Reshaping a nanobody against an Acinetobacter DUF4279 protein

The target is a DUF4279 domain-containing protein from Acinetobacter, possibly just one domain of it. Its binding site combines the strands of a sheet with a long loop rich in charged residues.

Target sequence: MEHTDLDHYNFILHFYIKHTYKPLALIQKKIPLPMSNGWDIGTERRAPNGEKLGGIRKETYWNYQIQIQGRRDFFNYSVTFLIDLIQKHQLEEFFQEITSDGGEVNLIINLMSNRNIGDTLTIKQLQLLAKYNINLGVEYFS

Starting nanobody: QVQLVETGGGLVQPGGSLRLSCTASGFYLAPFDRTWYRQAPGKQRELVAVIDDKGEDINYTDSVRGRFTISRDNTKNMVYLQMNSLKPEDTAVYYCNVAINRSWGQGTQVTVSS

Here is the predicted structure of the unmutated complex.
Amino acid sequence: MEHTDLDHYNFILHFYIKHTYKPLALIQKKIPLPMSNGWDIGTERRAPNGEKLGGIRKETYWNYQIQIQGRRDFFNYSVTFLIDLIQKHQLEEFFQEITSDGGEVNLIINLMSNRNIGDTLTIKQLQLLAKYNINLGVEYFS
Amino acid sequence: QVQLVETGGGLVQPGGSLRLSCTASGFYLAPFDRTWYRQAPGKQRELVAVIDDKGEDINYTDSVRGRFTISRDNTKNMVYLQMNSLKPEDTAVYYCNVAINRSWGQGTQVTVSS
């Protein structure tokens, strides 16, 4: 049986939005992805299983996340995914509205490879992330 | 899959201090809360403290407020519980948690006794 090098590579793409006053429903209406987790500002602070944690949420949070297996190209895949989403659904003005007024738009990549892994951001990709006011983060925990 | 390891427990006299640490493997960059719970003999597990992803939105159960401090170091994916002015009623096994895939570690025993 032959195992390819790609069998050991995976990563998680996290795309999330925070905002100091916009409601979760407004964000969900604009973003054509299923929400993985989220909450509205002013609601009771709870764990995903419903357990009360005390206090109230001080900002709105919306998140989409998906695990990608069998690929090394974590920058190319994740940045292309988000850029294509923005362009197809004309989200540039929405992201500018979010980030100009107390919010943030984040693309976070969690690396989960037990092998040497690397990828490159192209100049064009960097320019587009900046144009759309998207924060980029990478996290690796071996 | 998240793995949780609690450390820093021990035997301490009333009025003493301990610092608990929580390491996690399996990565969460989303702004999920980190928590400490404790379970005393014969009692149900109870929430002790909670902290958000930025370390800014913190809450405590009333019995520890002012004595315990939760903190986190995101560069190490660590959460801490500094326990000061310990009392015999703080004796328990202490557990940390990460919200999404509920897994419990073995916990770390804290015993406050003269």

Residues are numbered sequentially along each chain, without an antibody numbering scheme. All structures are computed, and changes in binding reflect how a model judges each interface, not measurements.

Initially, the nanobody's CDR1 loop lays Leu29 and Pro31 on the target's strands, while its Asp33 forms salt bridges with the target's Arg45 and Arg57. CDR2 meets both strands and loop, and CDR3 touches the target's Pro48. Each variant is built on the best design so far and compared with it.

The first variant changes Leu29 to Ser and Asp33 to Pro, both in CDR1, and ranks far lower. The model cannot place it reliably. Leucine had rested on the target's Ile108, and aspartate had paired with the two arginines. Serine offers little hydrophobic surface, while proline removes the charge and restricts the backbone, so either could be responsible.

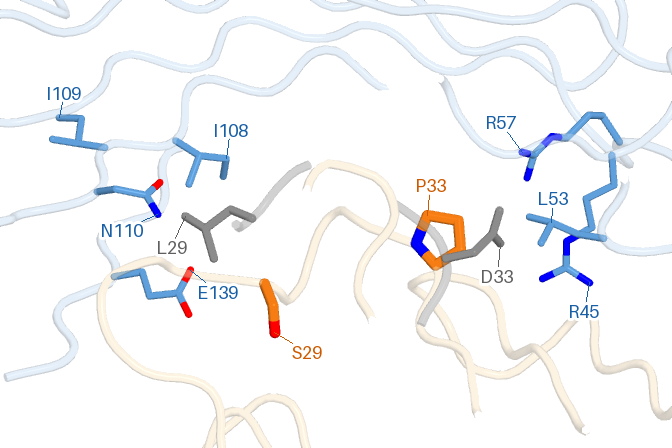
Leu29 to Ser and Asp33 to Pro, overlaid on the earlier pose near the target's Ile108, Arg45 and Arg57, with old side chains gray, new ones orange and target residues blue. These views use one predicted model apiece and draw its polar contacts as dashes; the description keeps to bonds found in a majority of the models.

Changing Val50 to Met in CDR2 leaves the ranking about the same. Both side chains lie against the target's Arg45 and Leu53, so the longer methionine finds no new partner. Valine stays.

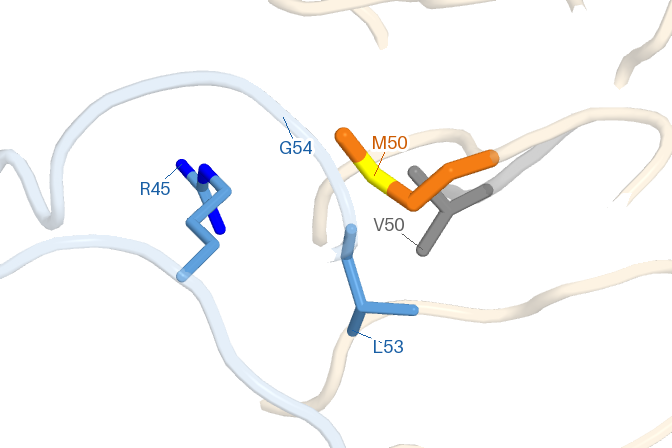
Val50 to Met, beside the target's Arg45 and Leu53.

With Phe32 to Trp in CDR1, the nanobody is expected to be a stronger binder. Phenylalanine only grazed the target's Asn37, whereas tryptophan packs against Asn37, Trp39 and Pro48. Its larger ring system probably fills space between the target's sheet and loop. This becomes the best design so far.

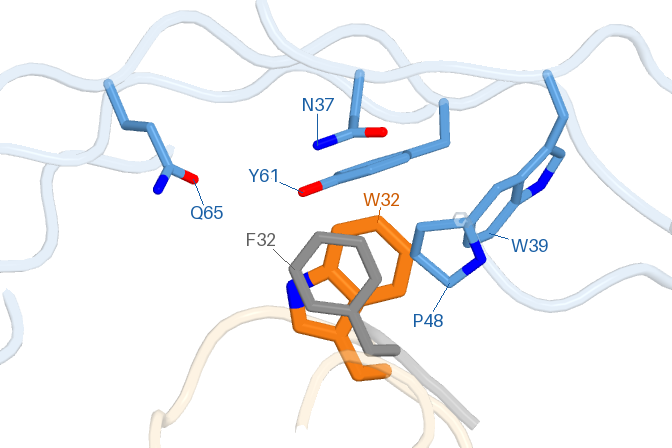
Phe32 to Trp, among the target's Asn37, Trp39 and Pro48.

Tyr28 to Asp, also in CDR1, ranks lower and is dropped. Tyrosine lay against the target's His14 and Asn110. Aspartate hydrogen-bonds to that histidine but brings a negative charge close to the target's Glu139, and repulsion may outweigh the new bond.

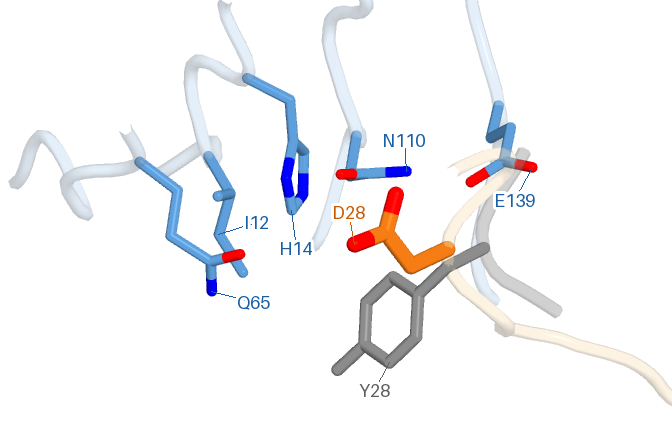
Tyr28 to Asp, near the target's His14, Asn110 and Glu139.

A variant combining Phe27 to Tyr in CDR1 with Val50 to Phe in CDR2 is expected to be a much weaker binder. No dependable pose emerges. Phe27 had only brushed the target's Glu139, while Val50 sat against its Arg45 and Leu53. A rigid ring might crowd a spot that accepts flexible methionine, but the edits are not tested separately.

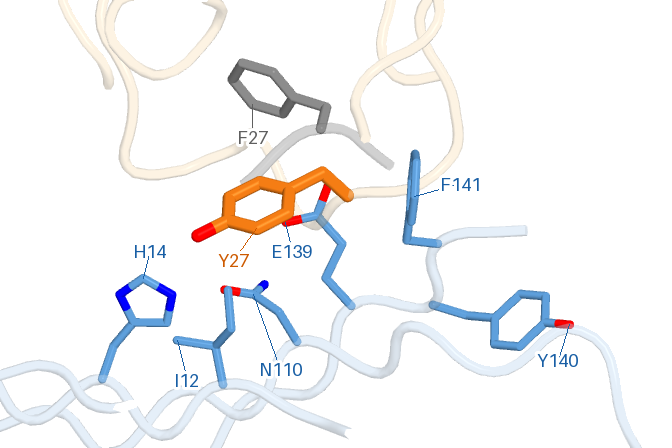
Phe27 to Tyr, overlaid on the earlier pose near the target's Asn110, Glu139 and Phe141.

Leu29 to Gln makes no real difference to the ranking. Glutamine loses leucine's packing against the target's Glu139 but keeps the backbone hydrogen bond to it, which suggests that the main chain matters more here. Leucine is retained.

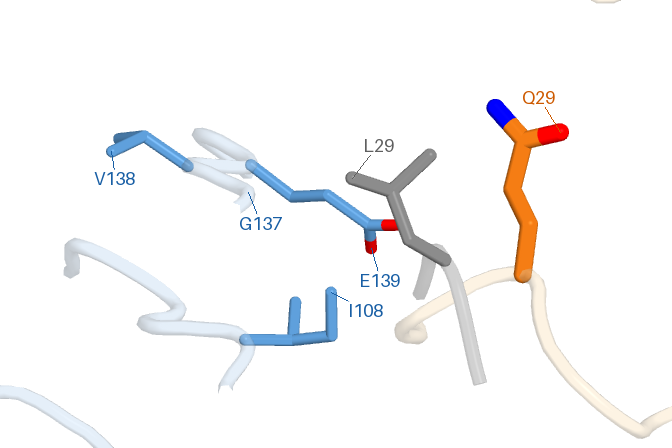
Leu29 to Gln, alongside the target's Ile108 and Glu139.

Changing Pro31 to Val in CDR1 gives a variant expected to be a weaker binder. Proline packed on the target's Lys18 and Tyr61; valine keeps Tyr61 and trades Lys18 for Tyr16. That exchange explains little, but proline's ring may also help hold CDR1 in shape. Proline stays.

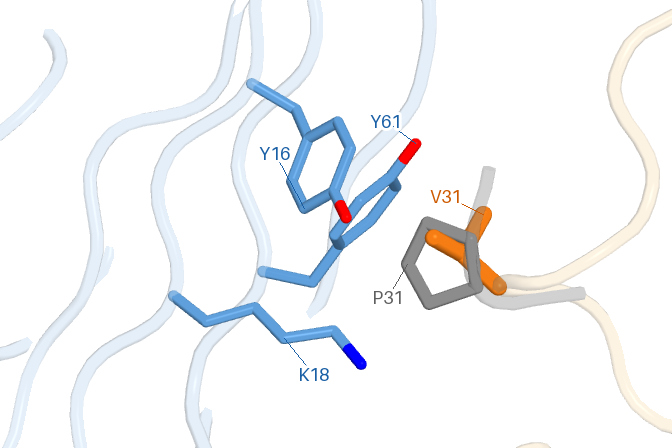
Pro31 to Val, facing the target's Tyr16, Lys18 and Tyr61.

The variant with Leu29 to Ala and, in CDR2, Asn59 to Arg ranks far lower. Alanine loses both the packing and the backbone hydrogen bond with the target's Glu139. Arginine still touches the target's Gly54, as asparagine did, but puts a positive charge near its Arg45. Two salt bridges from CDR2 also disappear. Either edit could contribute, and neither is kept.

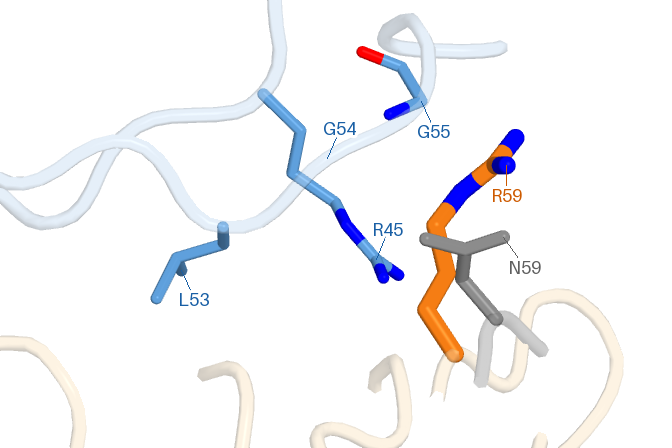
Asn59 to Arg, near the target's Arg45, Gly54 and Gly55.

Asp57 to Asn in CDR2 ranks higher. The edit gives up salt bridges to the target's Arg45 and Lys58, yet preserves the packing on both and the backbone hydrogen bond to Arg45. Asparagine adds hydrogen bonds to Arg45 and to the backbone of the target's Ile56. An amide can donate a hydrogen bond where a carboxylate cannot, which may suit this loop better than charge does. The edit is carried forward.

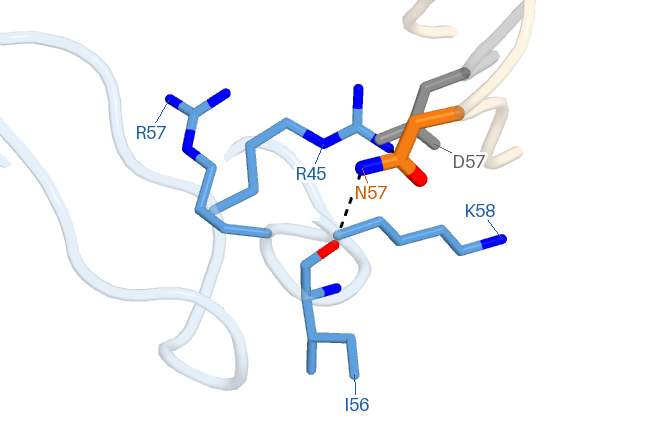
Asp57 to Asn, beside the target's Arg45, Ile56 and Lys58.

After Lys54 to His in CDR2, the ranking is essentially unchanged. Salt bridges to the target's Glu59 and Glu104 give way to hydrogen bonds with its Lys18 and Glu59. This patch of mixed charge seems to accept either polar partner, and lysine remains.

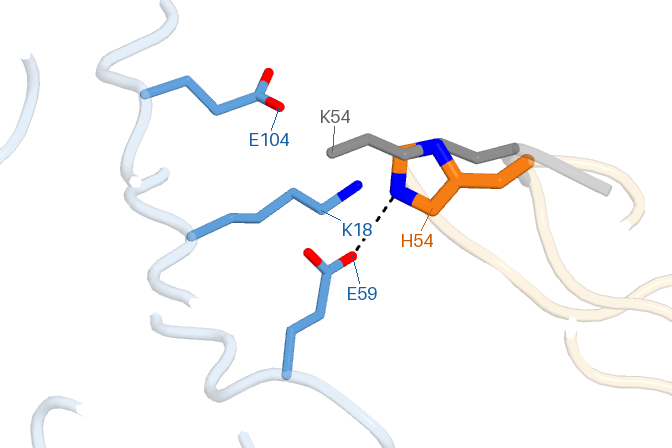
Lys54 to His, among the target's Lys18, Glu59 and Glu104.

Together, Ala30 to Ser in CDR1 and Asn59 to Glu in CDR2 are expected to make a stronger binder. Alanine scarcely reached the target's Glu139, and serine has no lasting contact. Glutamate extends asparagine's packing from the target's Gly54 to Gly55, and its charge may suit this largely basic loop, though it forms no salt bridge. Elsewhere, the nanobody's Gln3 and Ser25 settle on the target's Phe141, and its Gly26 backbone bonds to Glu139. Credit cannot be divided, and both edits join the best design so far.

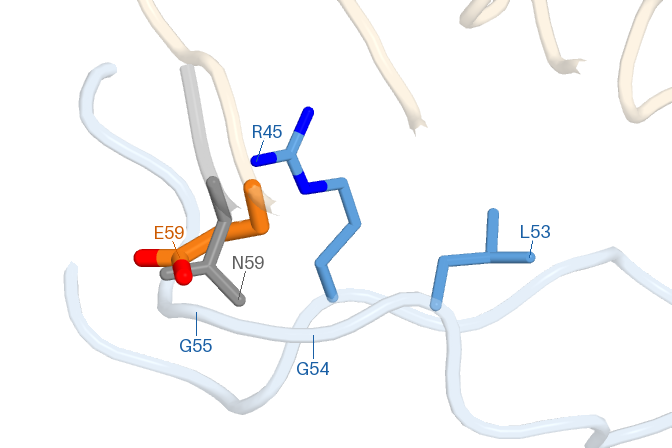
Asn59 to Glu, near the target's Arg45, Gly54 and Gly55.

Tyr28 to Gly ranks about level. Packing on the target's Glu139 goes, but the backbone hydrogen bond to it survives. Since the ring is dispensable here, the earlier setback with aspartate more likely came from its charge. Tyrosine stays.

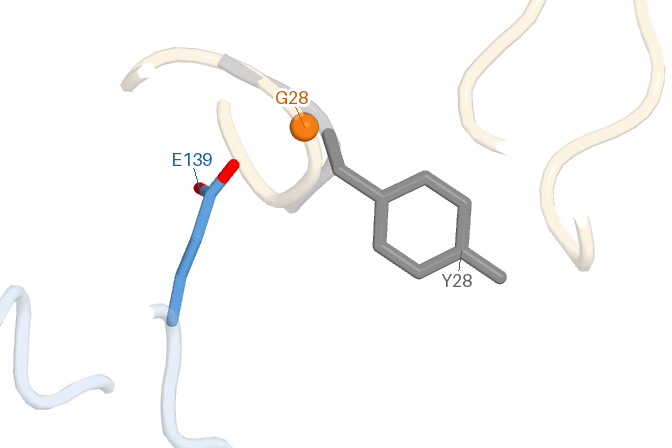
Tyr28 to Gly, next to the target's Glu139.

With Trp32 to Val, the nanobody is expected to be a weaker binder. Tryptophan by now touches the target's Asn37, Trp39, Ala47 and Pro48, and valine appears too short to hold any of them. Backbone bonds from the nanobody's Gly26 and Phe27 to the target's Glu139 also vanish.

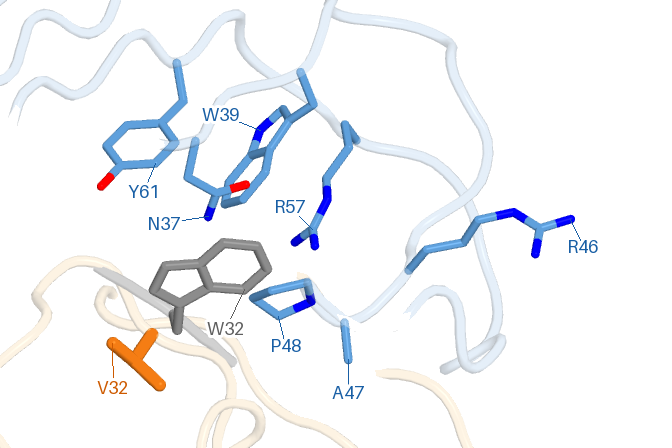
Trp32 to Val, amid the target's Asn37, Trp39, Ala47 and Pro48.

Returning Trp32 to Phe also ranks lower. The smaller ring reaches the target's Asn37, Trp39 and Pro48 but misses Ala47. This supports the idea that size counts here as well as aromatic character, and tryptophan is kept.

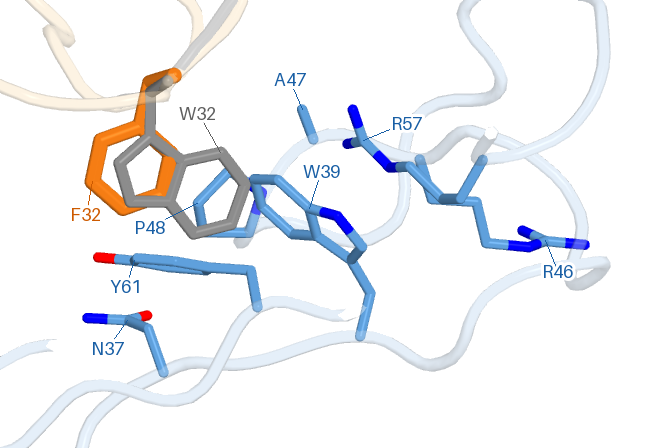
Trp32 to Phe, amid the target's Asn37, Trp39, Ala47 and Pro48.

Thr35 to Arg, at the end of CDR1, ranks far lower and is discarded. The model finds no convincing arrangement for the complex. Threonine made only glancing contact with the target's Leu53, so lost contacts explain little; a long, charged side chain may simply not fit beneath the target's loop.

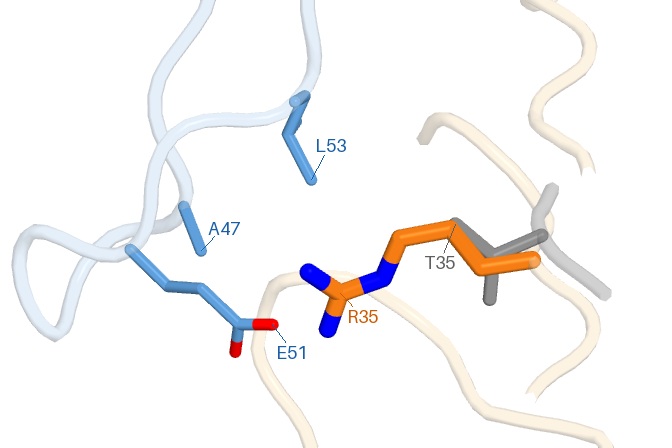
Thr35 to Arg, overlaid on the earlier pose near the target's Ala47, Glu51 and Leu53.

Changing Asp33 to Glu is expected to give a much weaker binder. Glutamate still packs on the target's Arg45 and Leu53 and pairs with Arg57, but the salt bridge to Arg45 is lost. So are the nanobody's contacts with the target's Phe141. The charge is unchanged, so the extra methylene probably upsets a precise geometry. Aspartate stays.

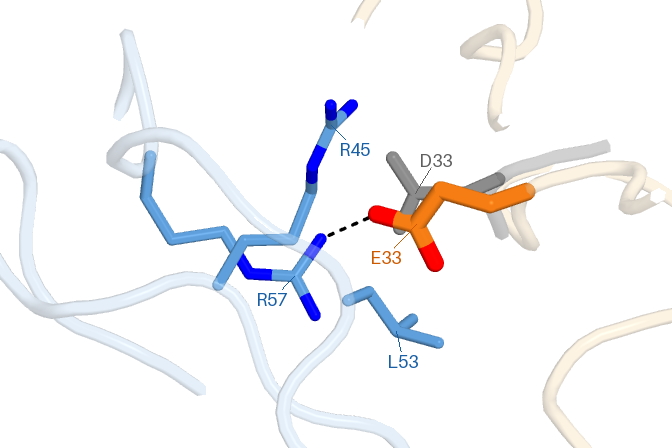
Asp33 to Glu, beside the target's Arg45, Leu53 and Arg57.

The best design overall carries Ala30 to Ser, Phe32 to Trp, Asp57 to Asn and Asn59 to Glu. It ranks far higher than the starting nanobody, and the model is confident in its interface.

Final nanobody: QVQLVETGGGLVQPGGSLRLSCTASGFYLSPWDRTWYRQAPGKQRELVAVIDDKGENIEYTDSVRGRFTISRDNTKNMVYLQMNSLKPEDTAVYYCNVAINRSWGQGTQVTVSS

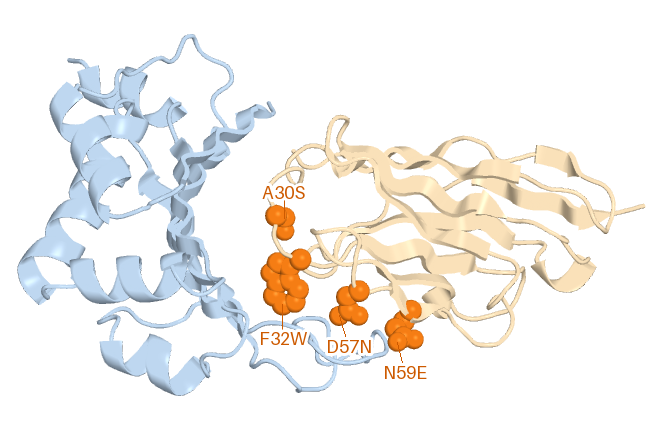
The whole final complex, with the target pale blue, the nanobody pale orange and side chains that differ from the start as orange spheres.

Against this target, the predictions favor a large aromatic side chain at nanobody position 32, with tryptophan spanning the target's Asn37, Trp39, Ala47 and Pro48. Beside it, they favor proline at 31 against the target's Tyr61 and the short acid aspartate at 33, engaging both Arg45 and Arg57 of the target. Along the target's loop, they prefer a neutral amide at nanobody position 57, and glutamate at 59 in company with serine at 30.

Nanobody positions 26 to 29 hold the target's Glu139 largely through backbone hydrogen bonds, and there is some freedom in side chains: glycine is tolerated at 28 and glutamine at 29, as are methionine at 50 and histidine at 54 in CDR2. The predictions argue against shrinking residue 32, lengthening residue 33, putting arginine at 35 or placing an acid at 28. Arginine at 59, phenylalanine at 50 and very small residues at 29 also deserve caution, although each appears only alongside another edit.